The target is an HxlR family transcriptional regulator from Phyllobacteriaceae.

Target sequence: MKNPNLMKNQDNGTAGEDACDGEQPYLPFIEAMRPLTGKWKIEIMWALAHKTHRFGELRRALPGITQHMLAQQLRDLETDGLVKRTAHAVVPPRVEYEATEAAYGLKPVFKAFIAWSEQYGPIARRQKAWEEKTMPESWQAAPPA

Starting minibinder sequence: SELAELISKYNDLIKEVLEEAEETEDPEDKLFYLKLARVLMRIVKVLGGSGSPEDIKEMKFSLELFRKIFNLYVAISKN

Backbone model:
């Protein structure tokens, strides 16, 4: 159990150690990135965004995935709200999987990643380093800082 | 050559991305595709211009990654 004064510490306005500093302030970001991490998750989402799949169809669409891995990834994606599992009311029941509206929430993440990659990513940094090495000596000597 | 084939695959993806940018009505999606194409073109210029074994390895990894991101982005944008 955490500090018995927990509610007052969080309400005390000095959320530094408990909310920002002490509780690893980037932890909510790591959790938000969870749907994009892990083996197979992007591939599963790609298949499901195309059409509804039953488990066996999805496994066949993803060569090399094991049944255990697919079941685990689908459960994670369902918990994260990116996949919807539907058991249709027929006899026998047909279980299908599909991408949800929450998958649209991934678009801002991809937009931010591509924008960051364009400006600051490893290729952008390497291009800047290359340009600094190949600039004329007179230009390279100009910045005294 | 391995590098020439890899650059050809990059150019194919760039073409697909730019075609999607042209067809897309949403301005934010269009901007995403244009930025993605620019990132891919830089990879070809910087890493393909080098041609070192390490850069070729990175080009292969990046091609697979960005094709997956592109395909998923398109699929979720049309749903």

Every structure and binding outcome here is a computed prediction, not a measurement.

## Mutant 1

Would R38→D, F66→Y and A75→L together be a step backward for this binder?

Result: Yes, predicted binding worsens sharply, and no reliable complex emerges. Originally, binder R38 in helix 2 pairs with target E118, while in helix 3, F66 meets target F113 and I114 and A75 meets target W46. Aspartate may repel E118, but no substitution is tested alone. The starting design remains the template, our best design so far.

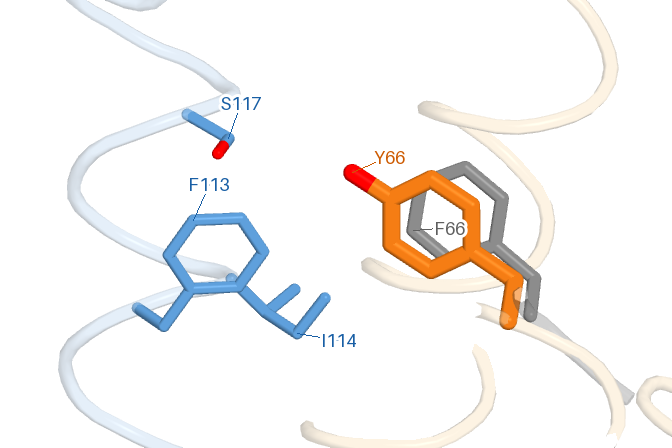
F66→Y beside target F113, I114 and S117, with the old side chain gray, the new one orange and target residues blue. The close-ups each come from a single predicted structure, whose polar contacts are dashed; the text counts only contacts that most of the models share.

## Mutant 2

Does S77→Y, near the end of helix 3, weaken or strengthen binding?

Result: It greatly weakens predicted binding. Serine hydrogen-bonds to target K107, whereas the mutant cannot be placed with confidence. The ring probably lacks room.

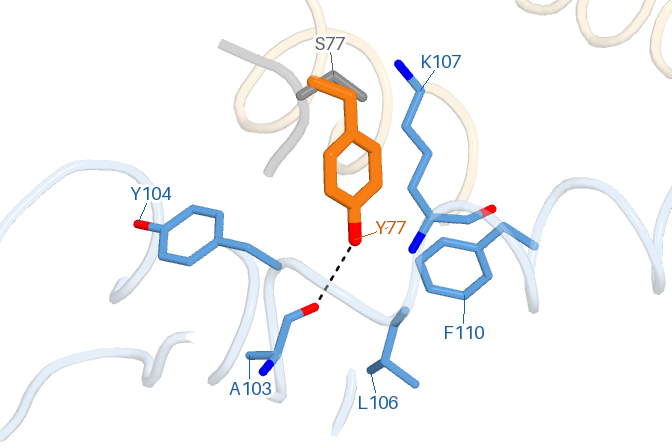
S77→Y near target Y104, K107 and F110.

## Mutant 3

Does L65→F, in helix 3, weaken binding?

Result: No, it strengthens predicted binding. Leucine makes no consistent contact, but phenylalanine reaches target F113, which binder I69 stops touching. Pairing two aromatic rings plausibly explains the gain. F65 joins the template.

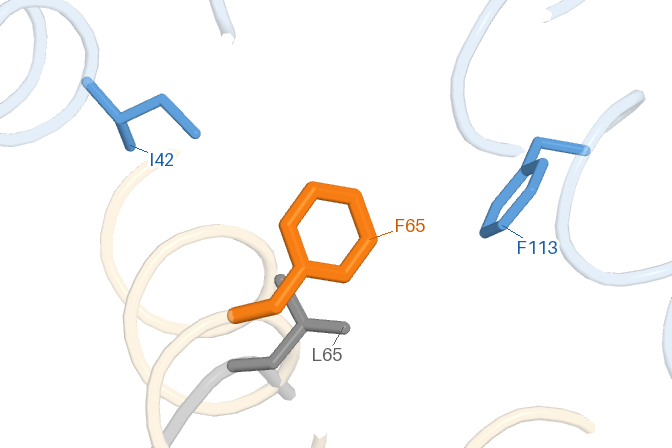
L65→F with target I42 and F113.

## Mutant 4

Does a mutant with L36→W, L72→F and N79→Y bind more tightly than the template?

Result: No; modelled binding is much weaker. Binder position 36 keeps target I114, position 72 trades target I42 for A49, and position 79 settles against target A49, H50 and Y104, hydrogen-bonding to the H50 backbone. Helix 2 loses contacts, including the salt bridge from K35 to target E118, so the combined bulk may shift the binder.

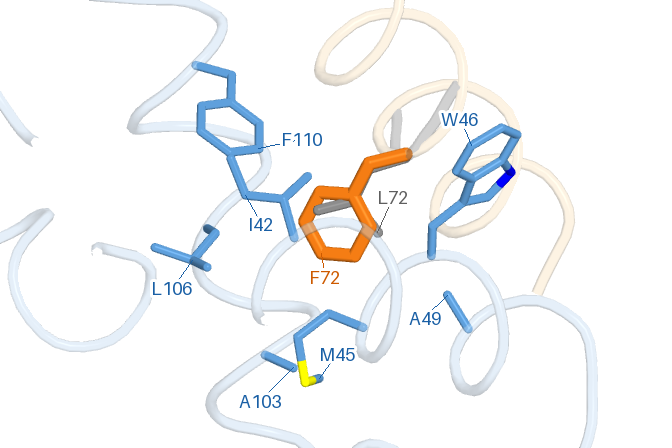
L72→F among target I42, M45, W46, A49 and F110.

## Mutant 5

Were the binder to carry Y73→M in helix 3, how would it fare?

Result: Worse than the template, by prediction. Both side chains lie against target K107, F110 and K111, so the contacts leave this unexplained. Perhaps a rigid ring fits better than a flexible chain.

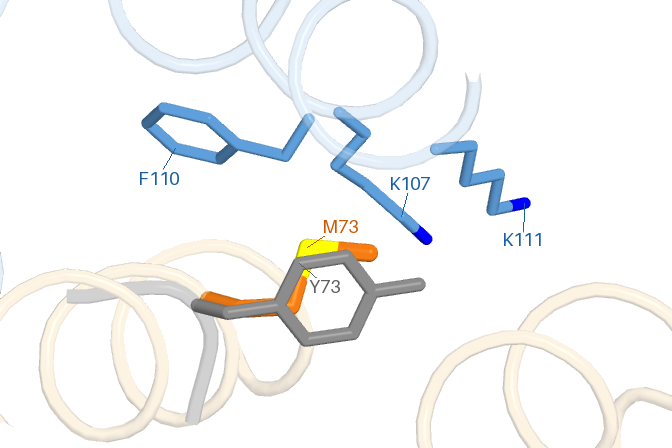
Y73→M against target K107, F110 and K111.

## Mutant 6

Would I69→V, in helix 3, be a step backward?

Result: No, the prediction is more like standing still. Valine touches target F110 just as isoleucine does, suggesting that the extra carbon adds little. The template keeps I69.

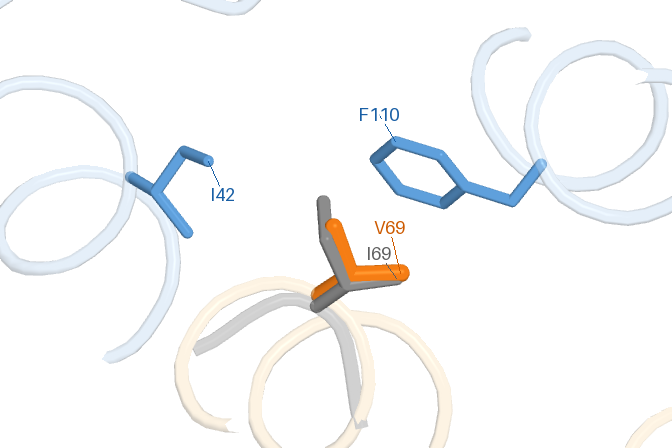
I69→V near target I42 and F110.

## Mutant 7

Do R38→Y, K68→R and L72→W weaken or strengthen binding?

Result: They weaken computed binding severely. Binder positions 38 and 68 lose their salt bridges to target E118 and E43, respectively. At 72, tryptophan leaves target M45 and W46 and reaches target L36, A103 and L106. Lost charge pairs, added bulk or both could be responsible.

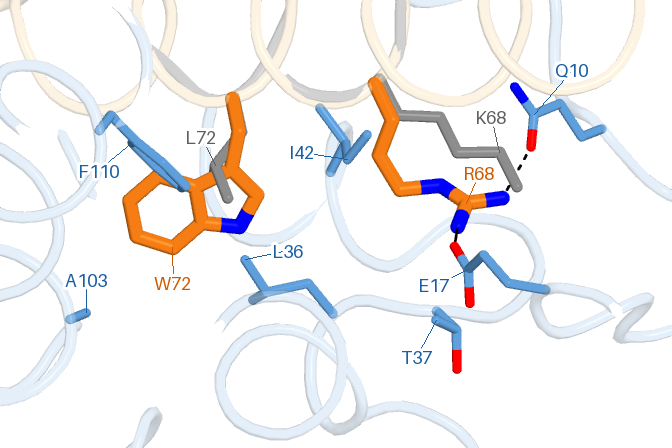
L72→W and K68→R near target L36, I42 and F110, with the old binder laid onto the new pose.

## Mutant 8

Do L47→D, K68→H and L72→M weaken binding?

Result: Yes, predicted binding falls steeply. In helix 2, D47 gives up packing against target I123 and pairs with target R126, which loses binder D55. Binder H68 exchanges the salt bridge to target E43 for backbone hydrogen bonds to target P35 and L36, and M72 loses target W46. The new polar contacts apparently fail to compensate.

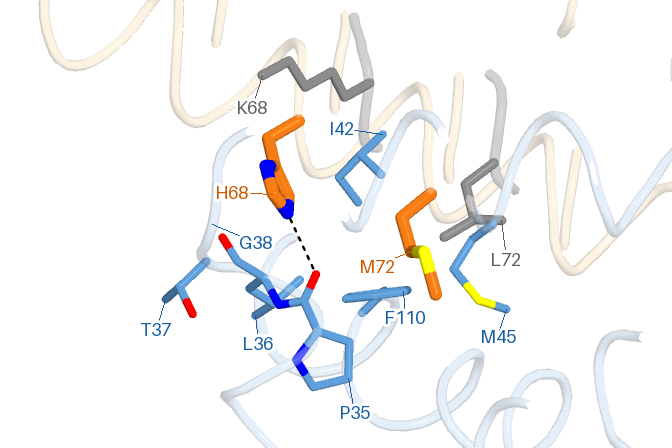
L72→M and K68→H beside target P35, L36, I42 and M45.

## Mutant 9

Does the N79→F mutant bind more tightly than the template?

Result: No; it is predicted to bind far more weakly. The binder's terminal asparagine only grazes target A49 and Y104, while phenylalanine rests on target A49 and H50. These contacts do not explain the loss, though mutant 4 also fares badly with a ring here.

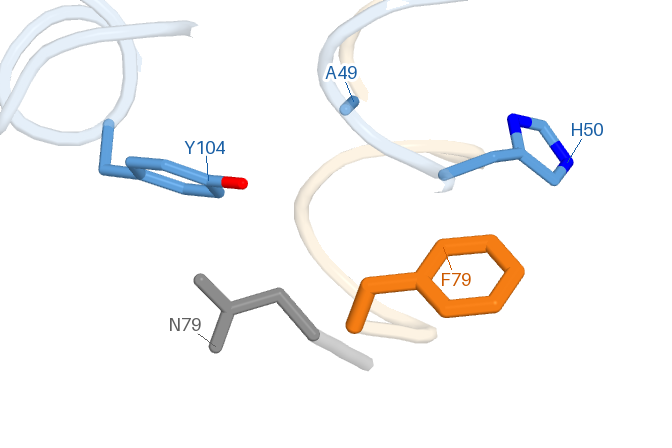
N79→F with target A49, H50 and Y104.

## Mutant 10

Were the binder to carry F32→Y in helix 2, how would it fare?

Result: It is expected to do better than the template. Either ring sits against target F110, K111 and I114, and binder I43 loosens from target I123, so no new contact accounts for the gain. The hydroxyl may suit a partly exposed site. Y32 is carried forward.

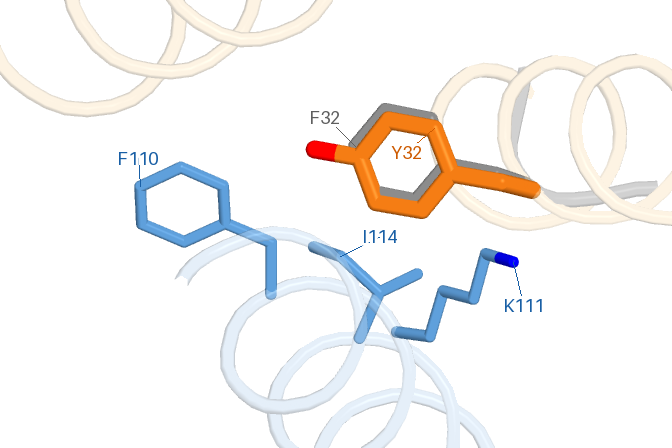
F32→Y against target F110, K111 and I114.

## Mutant 11

Would I43→V, L47→E and L72→D be a step backward?

Result: Yes, modelled binding worsens drastically, leaving no trustworthy pose. In the template, I43 skims target I123, L47 rests on it, and L72 nestles among target I42, M45, W46 and F110. Burying charge in these hydrophobic patches is a likely cause, though the substitutions are not separated.

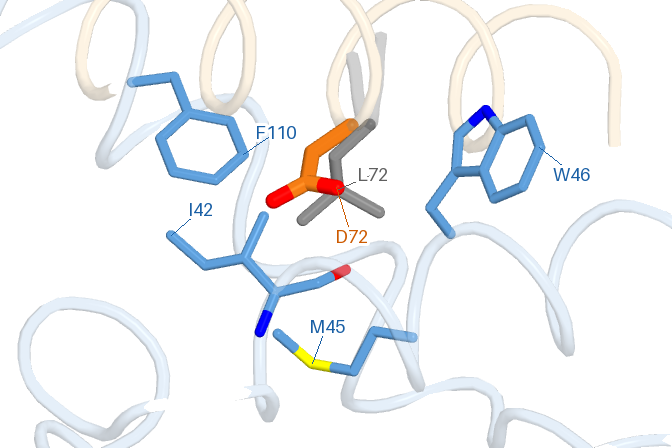
L72→D among target I42, M45, W46 and F110, with the mutant laid onto the template's pose.

## Mutant 12

Does A75→F, in helix 3, weaken or strengthen binding?

Result: It greatly weakens predicted binding, and no convincing complex forms. Alanine lies just within reach of target W46, A49 and H50, in a gap that seems too narrow for a ring.

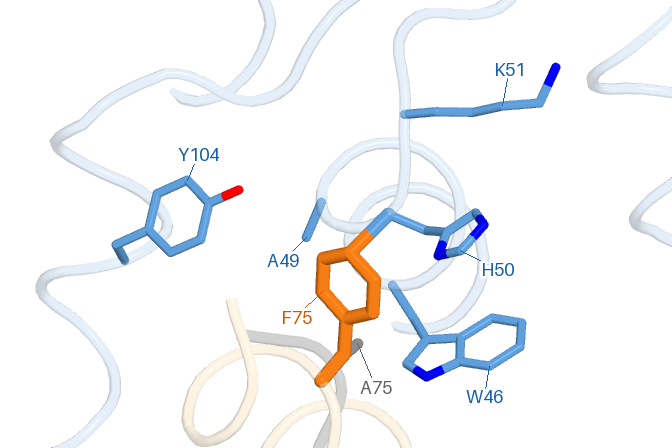
A75→F near target W46, A49 and H50.

## Mutant 13

Does A75→V weaken binding?

Result: No, computed binding looks unaffected. Valine makes fuller contact than alanine with target W46, A49 and H50, and binder N79 gains a hydrogen bond to target Y104. Extra contacts need not improve a design, and the template keeps A75.

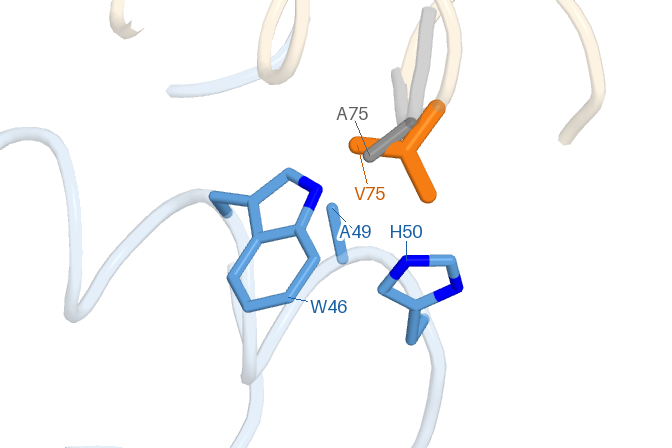
A75→V beside target W46, A49 and H50.

## Mutant 14

Does a mutant with V39→I, E64→D and I76→L bind more tightly than the template?

Result: Yes, it is predicted to bind more tightly. In helix 2, position 39 keeps target S117 and E118 and adds I114. In helix 3, position 64 still lacks a stable contact, and 76 stays against target Y104 and K107. Binder I43 replaces binder R42 on target I123, while F66 loses target F113. Snugger packing may help, but no single substitution can take the credit. All three enter the template.

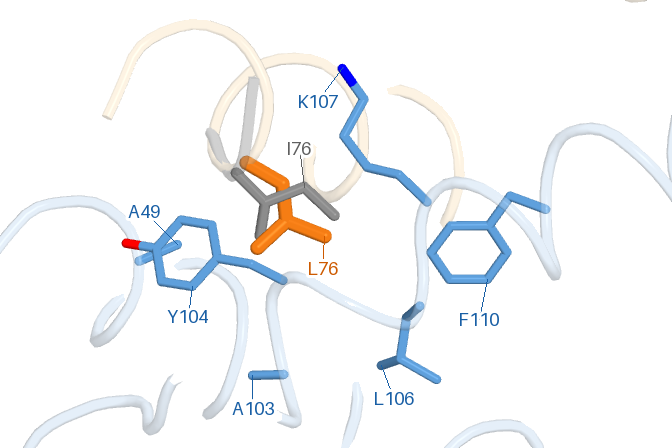
I76→L near target Y104, K107 and F110.

## Mutant 15

Were the binder to carry Y32→W, L47→D and A75→L, how would it fare?

Result: Far worse than the template, by prediction. Binder W32 adds a hydrogen bond to the backbone of target F110, and L75 presses on target W46. As in mutant 8, D47 leaves target I123 and takes target R126 from binder D55. That repetition makes aspartate a suspect without isolating it.

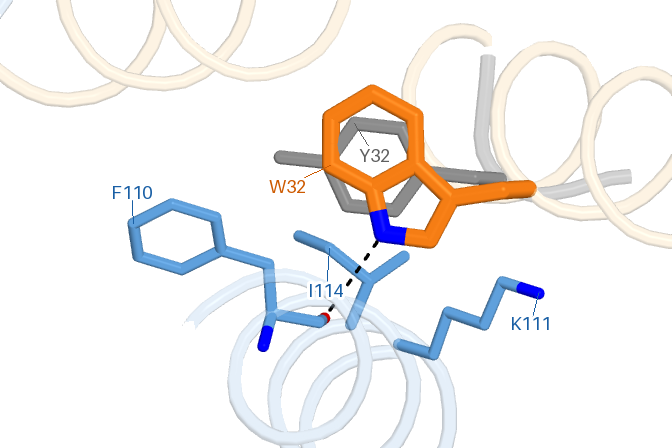
Y32→W with target F110, K111 and I114.

## Mutant 16

Would L72→F alone be a step backward?

Result: Yes, modelled binding worsens. Phenylalanine retains target I42, M45 and F110 and adds W46 and L106, but binder L47 and N79 lose target R126 and A49, respectively. The larger side chain may disturb the fit elsewhere, and L72 stays.

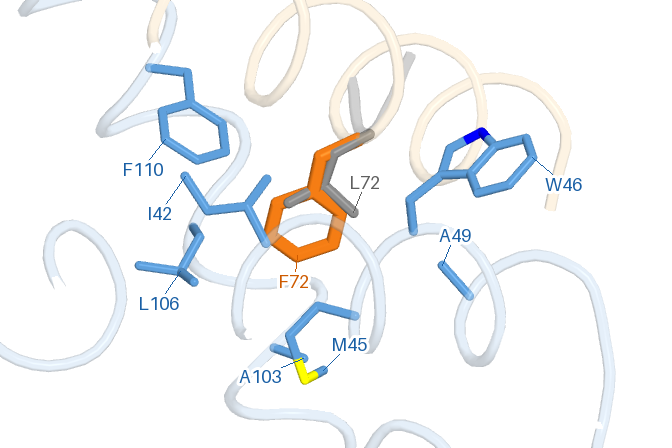
L72→F among target I42, M45, W46, L106 and F110.

## Mutant 17

Does I39→Y weaken or strengthen binding?

Result: Neither; predicted binding is steady. Tyrosine keeps target I114, S117 and E118 and extends to I123, while binder K35 loses target A115. This site seems to accept a ring without rewarding it, so the template keeps I39.

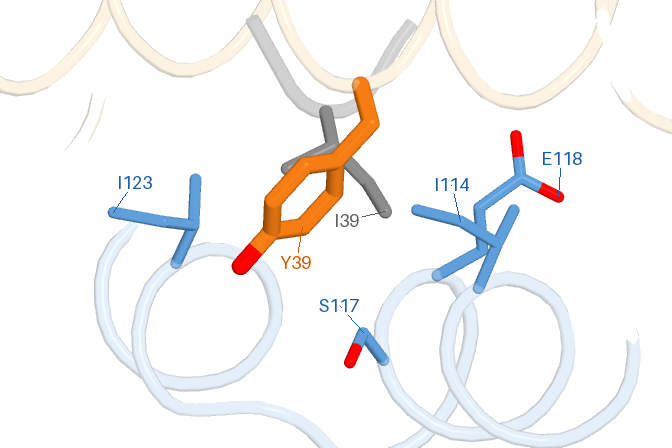
I39→Y beside target I114, S117, E118 and I123.

## What the target asks of a binder

The best design overall is mutant 14: SELAELISKYNDLIKEVLEEAEETEDPEDKLYYLKLARILMRIVKVLGGSGSPEDIKEMKFSLDFFRKIFNLYVALSKN

It carries F32→Y, V39→I, E64→D, L65→F and I76→L, and is predicted to bind far better than the start, with a confidently modelled interface.

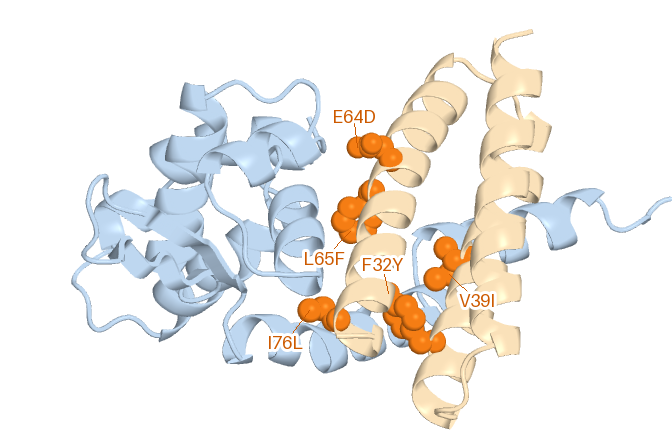
The final complex, with the target pale blue, the binder pale orange and side chains that differ from the start as orange spheres.

The predictions favor helices 2 and 3 covering the target's hydrophobic F110, F113 and I114, with tyrosine at binder positions 32 and 73 and phenylalanine at 65. Leucine is preferred at 72, against target I42, M45 and F110. The best design also packs aliphatic side chains at 39, 47, 69 and 76, with tyrosine tolerated at 39 and valine at 69. Around this core, salt bridges join binder E28, D29, R38, D55 and K68 to target K111, K107, E118, R126 and E43, respectively.

The predictions also favor small residues at the binder's end: alanine or valine at 75, serine at 77 and asparagine at 79. They argue against aromatic rings at these positions and at 72. Acidic residues at 38, 47 and 72 look unfavorable too, although that evidence comes only from combined substitutions.